How does a protein grip helices and loops in which greasy leucines and valines lie among serines, threonines and exposed backbone? This site on a lipoprotein from Sinomonas atrocyanea posed that problem for a nanobody, since covering nonpolar surface can also take water away from polar neighbors. All structures and binding effects here were computed, not measured.

Target: MLVPALLTAAALGLSGCSAQLSTKDSCAQYQSIEKNVSTLGGTPSSSQVSGVASQMGTLAQKASDDVKKDIAAIAEGLEGYANGDQSALSTSKVSGAVSHLHTVCSAG

Starting nanobody: EVQLQASGGGFVQPGGSLRLSCAASGYTSNYYVIGWFRQAPGKEREFVSAIFWYLIPNTYYADSVKGRFTISRDNSKNTVYLQMNSLRAEDTATYYCAPGEPAPGVEDPDEYDYWGQGTQVTVSS

Computed backbone of the complex, before any changes:
């Protein structure tokens, strides 16, 4: 049956739900999100920040253990900022997460 | 290691404008924020403005400059700018830029490293 072939392809795609991204792939996705955010001019809106927070949160769920906590901390800080807590991005938790993540993901 | 070079100072009349630049050489992976500080003779170093280098370009200003100064960044040039408008005599100082980890004290000079040479801003009639 050709239907099993569709199931096989879907199962391989769905296998990613229980498997983590590699550290390399986690870093690539983080860097893509960060690059897009870095092109925002001026002070981004609450809805733009909330969108970035959602992207980071989704990535954190599937990221490798090496960087998962960092990405989650960043997502949490972005969410707090989007909800009106201007100090949420200036905590040592967020700044340390960014620093550690950039060290692990050194693309330079 | 990061190297920051401040430039763009000069002499200006009250009400005038100047734009300072803070050019980074090297990689800033260990620093989250770039801050501007100033120091007049006989006074302590004072926070002026800061901007996040990574993620959202969140900005901070000292009350004394809010509404007159604007900080911005251009990551393609590894440069932070401080646009200073409506300058006053009390803005006369040497201006320094420095990288830092501003948690939780973005305005605290002790959270910043590498105080390179500053650039002199003199506002006089």
């Amino acid at each position: 049956m050709l239907v099993p072939a569709l199931l096989t392809a879907a199962a391989l795609g769905l296998s990613g739900c229980s498997a983590q991204l590699s550290t390399k792939d986690s870093c690539a996705q983080y860097q893509s999100i960060e690059k897009n955010v870095s092109t925002l001019g001026g002070t981004p809106s609450s809805s733009q920040v909330s969108g970035v927070a959602s992207q980071m949160g989704t990535l954190a769920q599937k990221a490798s253990d090496d960087v998962k906590k960092d990405i989650a901390a960043i997502a949490e800080g972005l969410e707090g900022y989007a909800n009106g807590d201007q100090s949420a991005l200036s905590t040592s938790k967020v700044s340390g997460a960014v620093s550690h993540l950039h060290t692990v993901c050194s693309a330079g | 290691e990061v190297q920051l070079q401040a430039s763009g100072g000069g002499f200006v009349q009250p009400g005038g404008s100047l734009r300072l630049s803070c050019a980074a050489s090297g990689y800033t992976s260990n620093y989250y924020v770039i801050g501007w500080f100033r120091q007049a003779p006989g006074k302590e170093r004072e926070f002026v403005s800061a901007i996040f280098w990574y993620l959202i370009p969140n900005t901070y200003y000292a009350d004394s400059v809010k509404g007159r100064f604007t900080i911005s960044r251009d990551n393609s040039k590894n440069t932070v700018y401080l646009q200073m408008n409506s300058l006053r005599a009390e803005d006369t100082a040497t201006y320094y830029c420095a990288p830092g980890e501003p948690a939780p004290g973005v305005e605290d000079p002790d959270e910043y490293d590498y105080w390179g040479q500053g650039t002199q801003v003199t506002v006089s009639s």

The nanobody began with all three binding loops engaged. CDR1 reached target Leu89, Val98 and Thr103, CDR2 covered a largely hydrophobic patch including target Val49, Ile74 and Leu78, and CDR3 lay along target Thr91, Ser92 and Ser95. Each variant was built on the running best, and only improvements were kept.

## Variant 1

Once Y54M+P104D was introduced, the nanobody became a far weaker predicted binder. Binder Tyr54 had rested against target Glu34, Val98 and His102, while binder Pro104 had no steady partner. No reliable complex emerged to explain the drop.

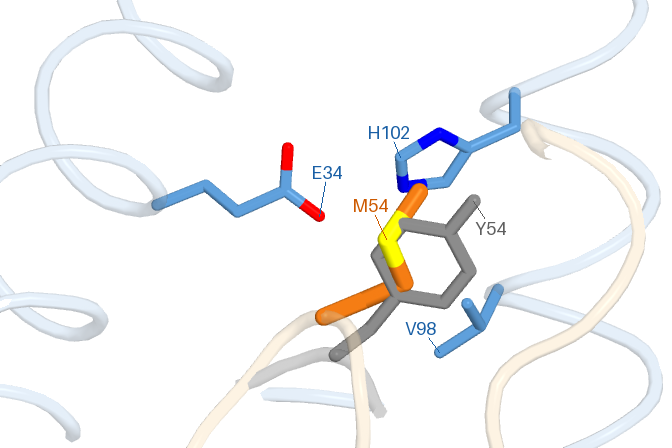
Y54M, with the old side chain gray, the new one orange, and target Glu34, Val98 and His102 blue. Each close-up shows one of several predicted models, with close polar atoms joined by dashes; the text goes by what most predictions agree on, which may be fewer bonds.

## Variant 2

The F52S+I56V+N58E+A103P variant was predicted to associate less readily than the running best. Its placement was uncertain, but shrinking binder Phe52 and Ile56, both CDR2 contacts for target Leu89, may have cost hydrophobic coverage.

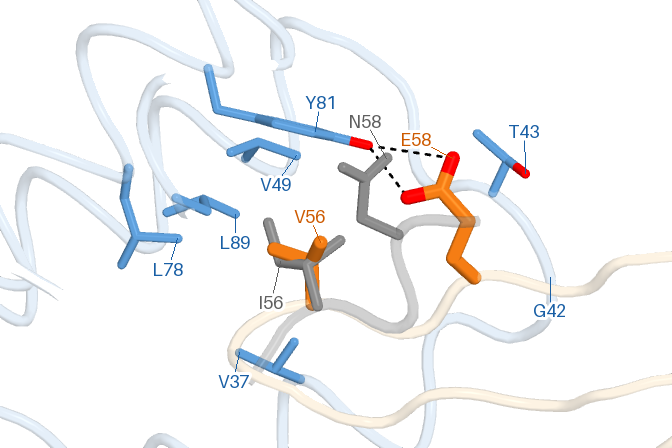
I56V+N58E near target Val49, Leu78, Tyr81 and Leu89.

## Variant 3

In the model, Y27T+Y32R+F52V seemed to strongly disfavor complex formation. Binder Tyr32 had hydrogen-bonded to the target's Leu89 backbone and leaned on its Ser95 and Val98. Arginine may be a poor substitute for that ring, though no dependable structure confirmed it.

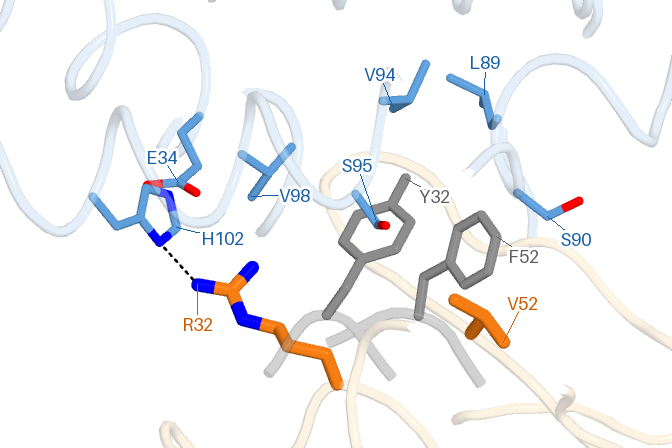
Y32R+F52V near target Leu89, Ser95 and Val98.

## Variant 4

The Y31I+N58V+P104D variant was a far better predicted binder and became the running best. Binder Val58 gave up asparagine's hydrogen bond to target Tyr81 but kept contact, plausibly suiting the aromatic ring. Binder Asp104 formed a backbone-to-backbone hydrogen bond with target Ser90, while binder Ile31 had no steady partner. The nanobody also shifted, bonding its Tyr54 to target Tyr30, so credit cannot go to any single change.

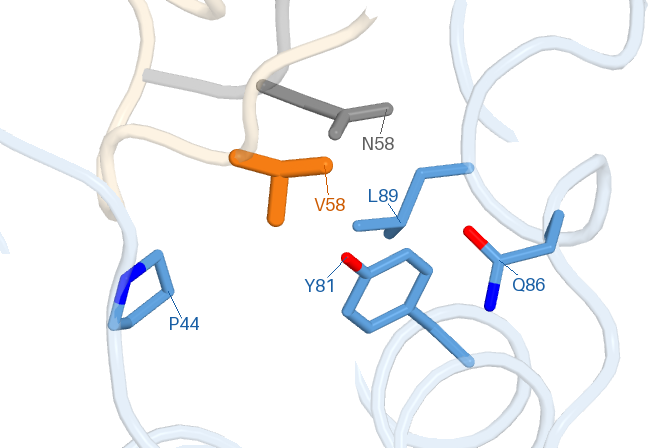
N58V near target Pro44, Tyr81 and Leu89.

## Variant 5

Versus the running best, Y32F+L55I+P57F+G105R was expected to be much the weaker binder, and its geometry was unresolved. Phenylalanine removed binder Tyr32's hydroxyl. Bulky replacements may also have crowded the target's Leu40 to Gly42 loop and Ser90, where binder Pro57 and Gly105 had respectively sat.

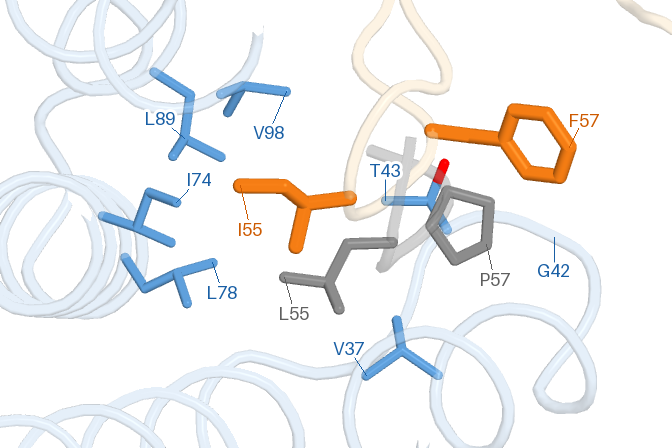
L55I+P57F near target Val37, Gly42 and Leu78.

## Variant 6

With Y54F+V58R+D104Y in place, modelled binding became far weaker, with no trustworthy complex. Binder Phe54 lacked the hydroxyl for bonding to target Tyr30, and a long, charged arginine replaced the compact valine beside target Tyr81. Either could have contributed.

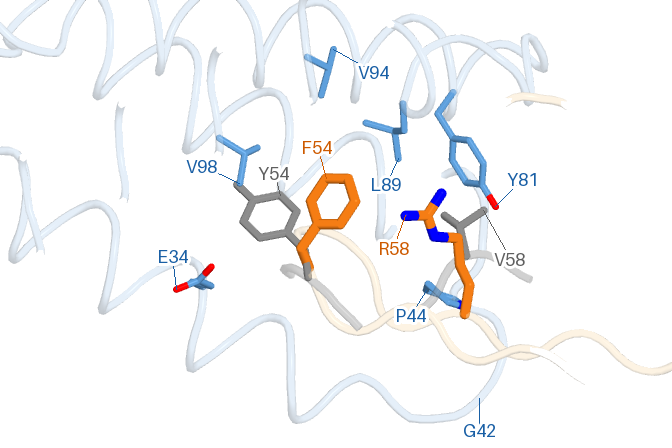
Y54F+V58R near target Glu34, Tyr81 and Val98.

## Variant 7

The Y32M+Y54I+T59L+D104T variant was computed to associate far less readily. Binder Tyr32, Tyr54 and Thr59 had hydrogen-bonded to target Leu89, Tyr30 and Thr43, respectively. Nonpolar side chains cannot do that, a possible reason why no convincing arrangement appeared.

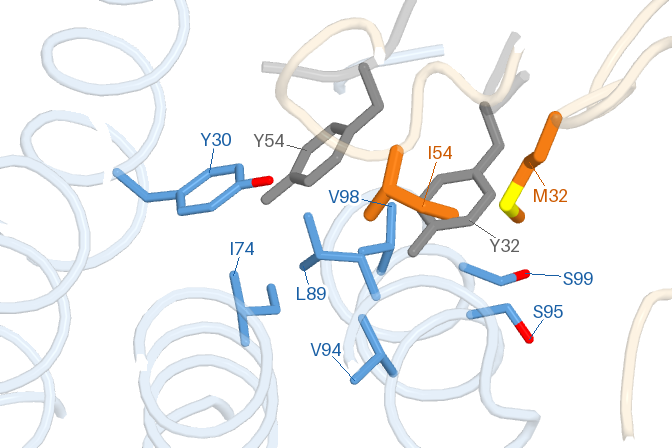
Y32M+Y54I near target Tyr30, Leu89 and Val98.

## Variant 8

Relative to the running best, F52I+V58R+V106A was predicted to disfavor complex formation. Binder Arg58 reached target Tyr81 and Leu89, but binder Ile52 lost phenylalanine's hold on that leucine. The nanobody shifted, and its Tyr32 and Tyr54 took new hydrogen-bond partners, perhaps less suitable ones.

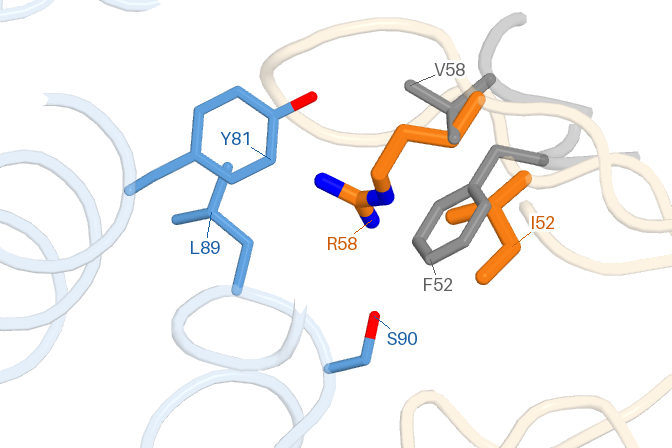
F52I+V58R near target Tyr81, Leu89 and Ser90, with the old binder overlaid on the new pose.

## Variant 9

The E101K+D104V+G105N+D108P variant was a worse predicted binder. CDR3 positions 104 and 105 both lost their backbone hydrogen bonds to target Ser90, and binder Tyr32 and Tyr54 lost their bonds too. Reshaping one loop apparently disturbed the others.

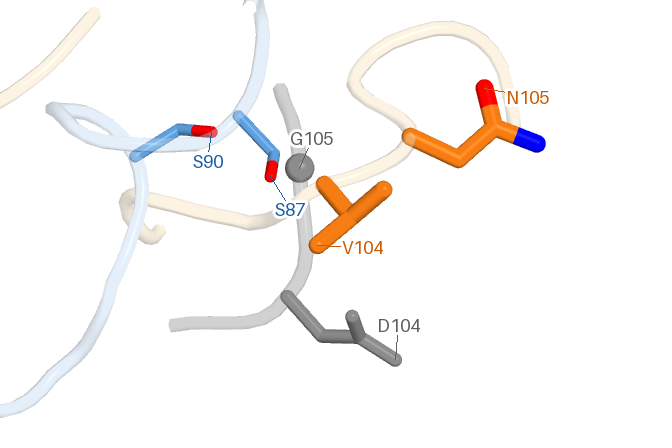
D104V+G105N near target Ser87 and Ser90.

## Variant 10

Against the running best, S29N+I56E+P102N+G105Q was computed to be much the weaker binder and could not be placed reliably. Binder Ile56 had nestled among target Leu40, Pro44, Gln48, Val49 and Val52. Burying glutamate's charge in those mostly nonpolar surroundings would probably be costly.

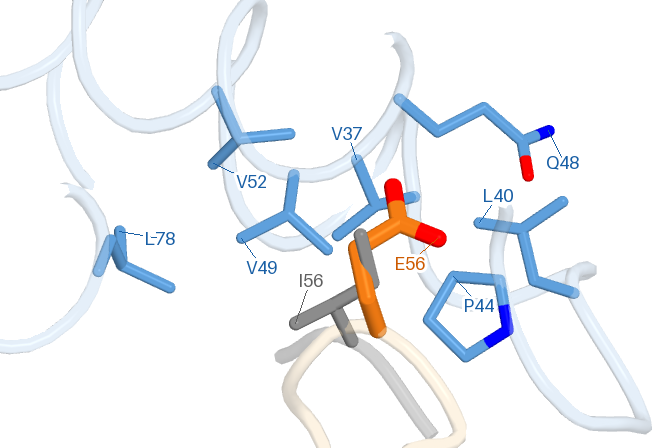
I56E overlaid on the earlier pose, near target Leu40, Pro44, Val49 and Val52.

## Variant 11

Once I51E+F52Y+P102I+V106T was introduced, predicted binding became far weaker. Binder Phe52 had pressed against target Leu89, where an added hydroxyl might fit poorly. The other positions had only grazed the target, and without a credible structure the cause stayed unclear.

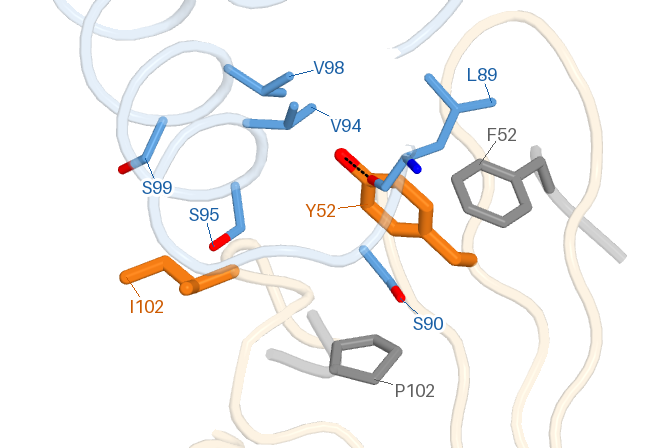
F52Y+P102I near target Leu89, Ser90 and Ser95.

## Variant 12

The Y54M+I56L variant was predicted to associate more readily, and both changes were kept. Binder Leu56 fitted among target Val37, Pro44, Val49 and Val52, perhaps helped by its different branching. Binder Met54 retained contact with target His102 but lost the bond to target Tyr30. Both changes from the unsuccessful first variant were now in the running best, suggesting that their surroundings mattered.

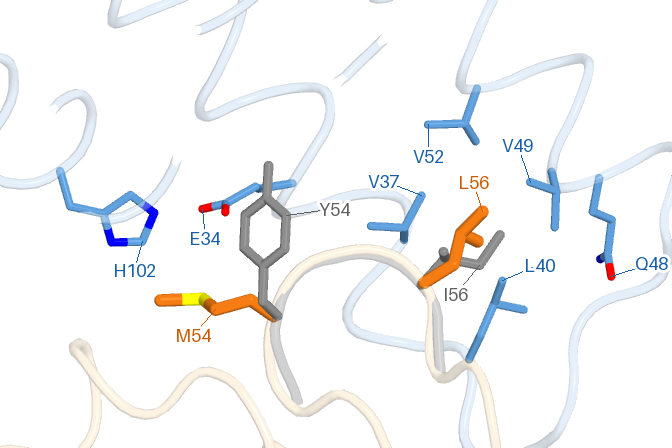
Y54M+I56L near target Val37, Val49, Val52 and His102.

## Variant 13

In the model, Y32K+F52M+M54Y+P102H seemed to strongly disfavor complex formation. Binder Lys32 only brushed the target, losing tyrosine's bond to the target's Leu89 backbone. The nanobody moved and its Thr59 let go of target Thr43. Those lost anchors may explain the decline.

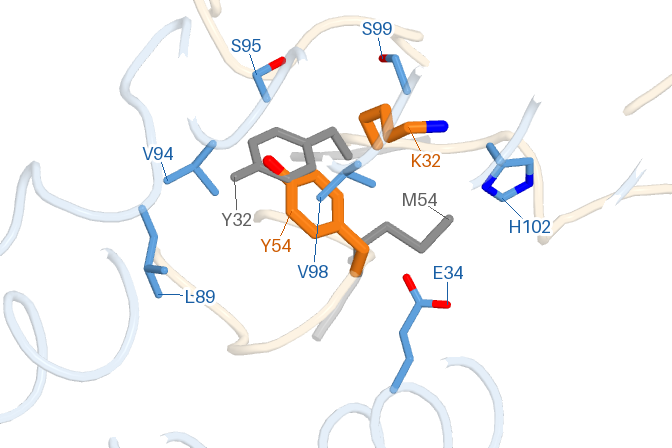
Y32K+M54Y near target Leu89, Val98 and His102.

## Variant 14

The Y32R+D104E variant was a worse modelled binder than the running best. Binder Arg32 still met target Val98 but made no bond to target Leu89, and binder Glu104 merely skimmed target Ser90. The grip on that target loop had apparently loosened.

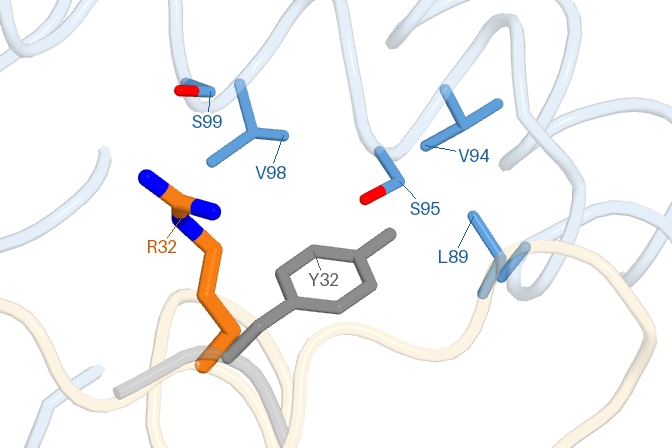
Y32R near target Leu89, Ser95 and Val98.

## Variant 15

Versus the running best, P102E+E111D was expected to be the stronger binder, and it was carried forward. Binder Glu102 settled against target Ser95, which proline had only grazed, while binder Asp111 made no steady contact. The backbone of binder Ala103 gained a bond to that serine, although binder Asp104 lost its bond to target Ser90. Removing proline may have let CDR3 fit this polar patch better.

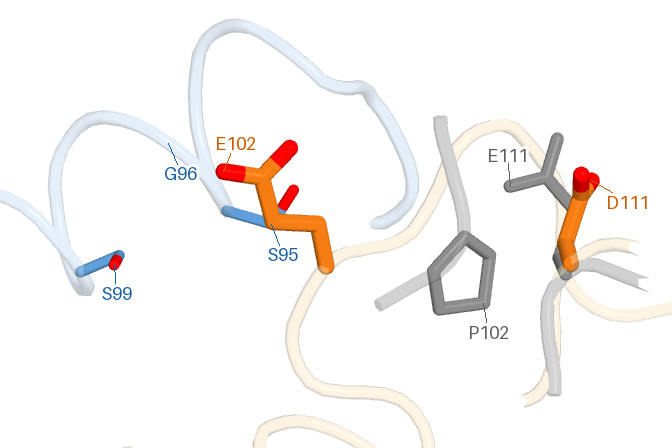
P102E+E111D with target Ser95, Gly96 and Ser99, the old binder overlaid on the new pose.

## Variant 16

With S29Y+G105Q introduced, the nanobody became a weaker predicted binder. Binder Tyr29 gained hydrogen bonds to target His102, but CDR3 lost backbone bonds to target Ser90 and Ser92. The new contacts apparently did not repay the losses.

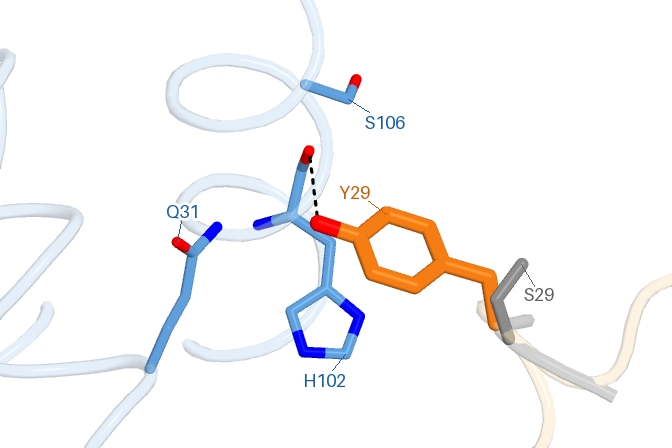
S29Y near target Gln31, His102 and Ser106.

## Variant 17

The Y32T+M54H+P57L variant was computed to associate far less readily, with no well-defined complex. Binder Pro57 had fitted against target Leu40, Gly41, Gly42 and Pro44, and its rigid ring may have shaped CDR2. Threonine was probably also too short to replace binder Tyr32.

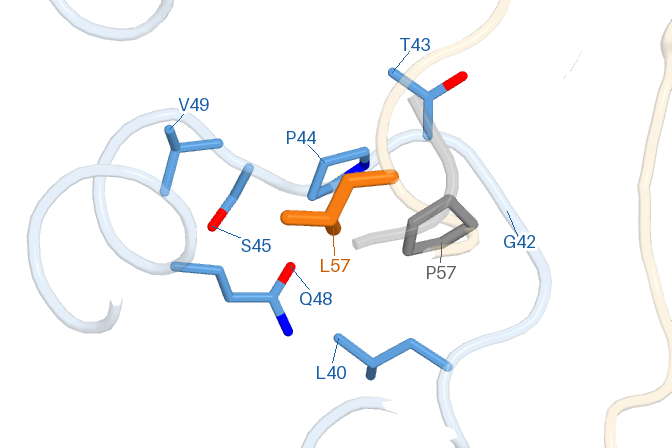
P57L overlaid on the earlier pose, near target Leu40, Gly42 and Pro44.

## Variant 18

Relative to the running best, I51V+P57I+V58N+D104G was predicted to strongly disfavor complex formation. Binder Pro57 was again removed, and the valine beside target Tyr81 reverted to polar asparagine. CDR2's fit may have suffered, though the structure was too uncertain to tell.

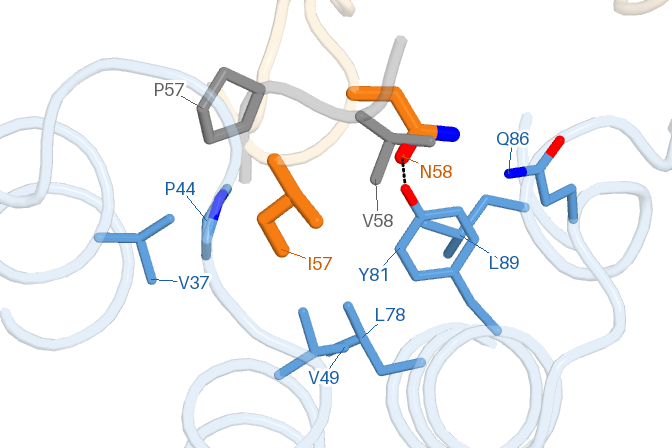
P57I+V58N near target Pro44, Val49 and Tyr81.

## Variant 19

The F52L+L56V+A103L+G105D variant was a better predicted binder and became the running best. Binder Leu52 held target Leu89, binder Val56 still met target Pro44 and Val52, and binder Leu103 preserved backbone bonds to target Ser92 and Ser95. Binder Asp105 lost glycine's bond to target Ser90, but binder Glu101 gained one to target Ser99, which may have compensated.

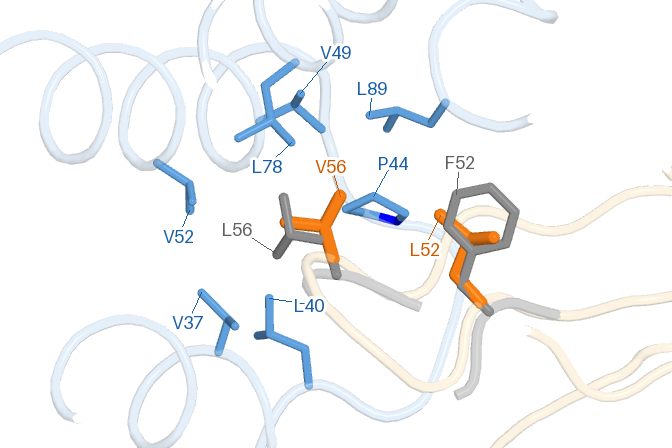
F52L+L56V near target Pro44, Val52 and Leu89.

## What this target wants

Variant 19 was the best overall, with far better predicted binding than the start and a confidently modelled interface. It carried Y31I+F52L+Y54M+I56V+N58V+P102E+A103L+P104D+G105D+E111D.

Final nanobody: EVQLQASGGGFVQPGGSLRLSCAASGYTSNIYVIGWFRQAPGKEREFVSAILWMLVPVTYYADSVKGRFTISRDNSKNTVYLQMNSLRAEDTATYYCAPGEELDDVEDPDDYDYWGQGTQVTVSS

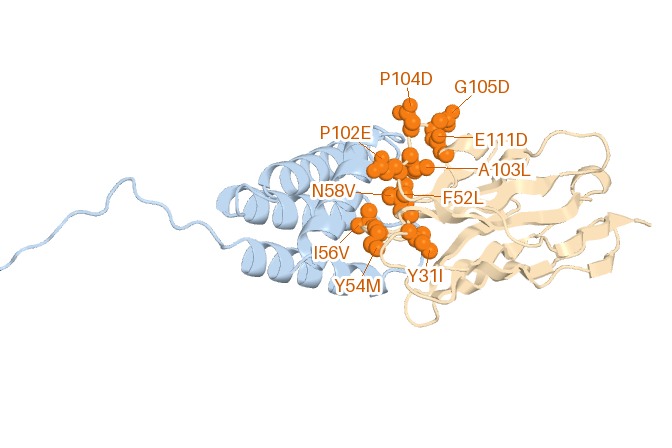
The final complex, with the target pale blue, the binder pale orange and side chains differing from the start as orange spheres.

The predictions favor a hydrophobic CDR2 with modestly sized side chains: binder Leu52 on target Leu89, binder Met54 and Leu55 on target Val98, an aliphatic residue at binder position 56 near target Pro44 and Val52, and binder Val58 on target Tyr81. Binder Pro57 suits the target's glycine-containing loop.

Around that core, they favor well-placed hydrogen bonds. These run from binder Tyr32 to the target's Leu89 backbone, binder Thr59 to target Thr43, and the binder's framework Arg73 to the target backbone around Leu40. In CDR3, glutamates at 101 and 102 suit target Ser99 and Ser95, while position 103 bonds through its backbone.

Because changes came in groups, single-position lessons remain inferences. Still, the predictions argue against replacing binder Tyr32 or Pro57, putting charge at binder positions 56 or 58, or giving up CDR3's backbone bonds without a good replacement.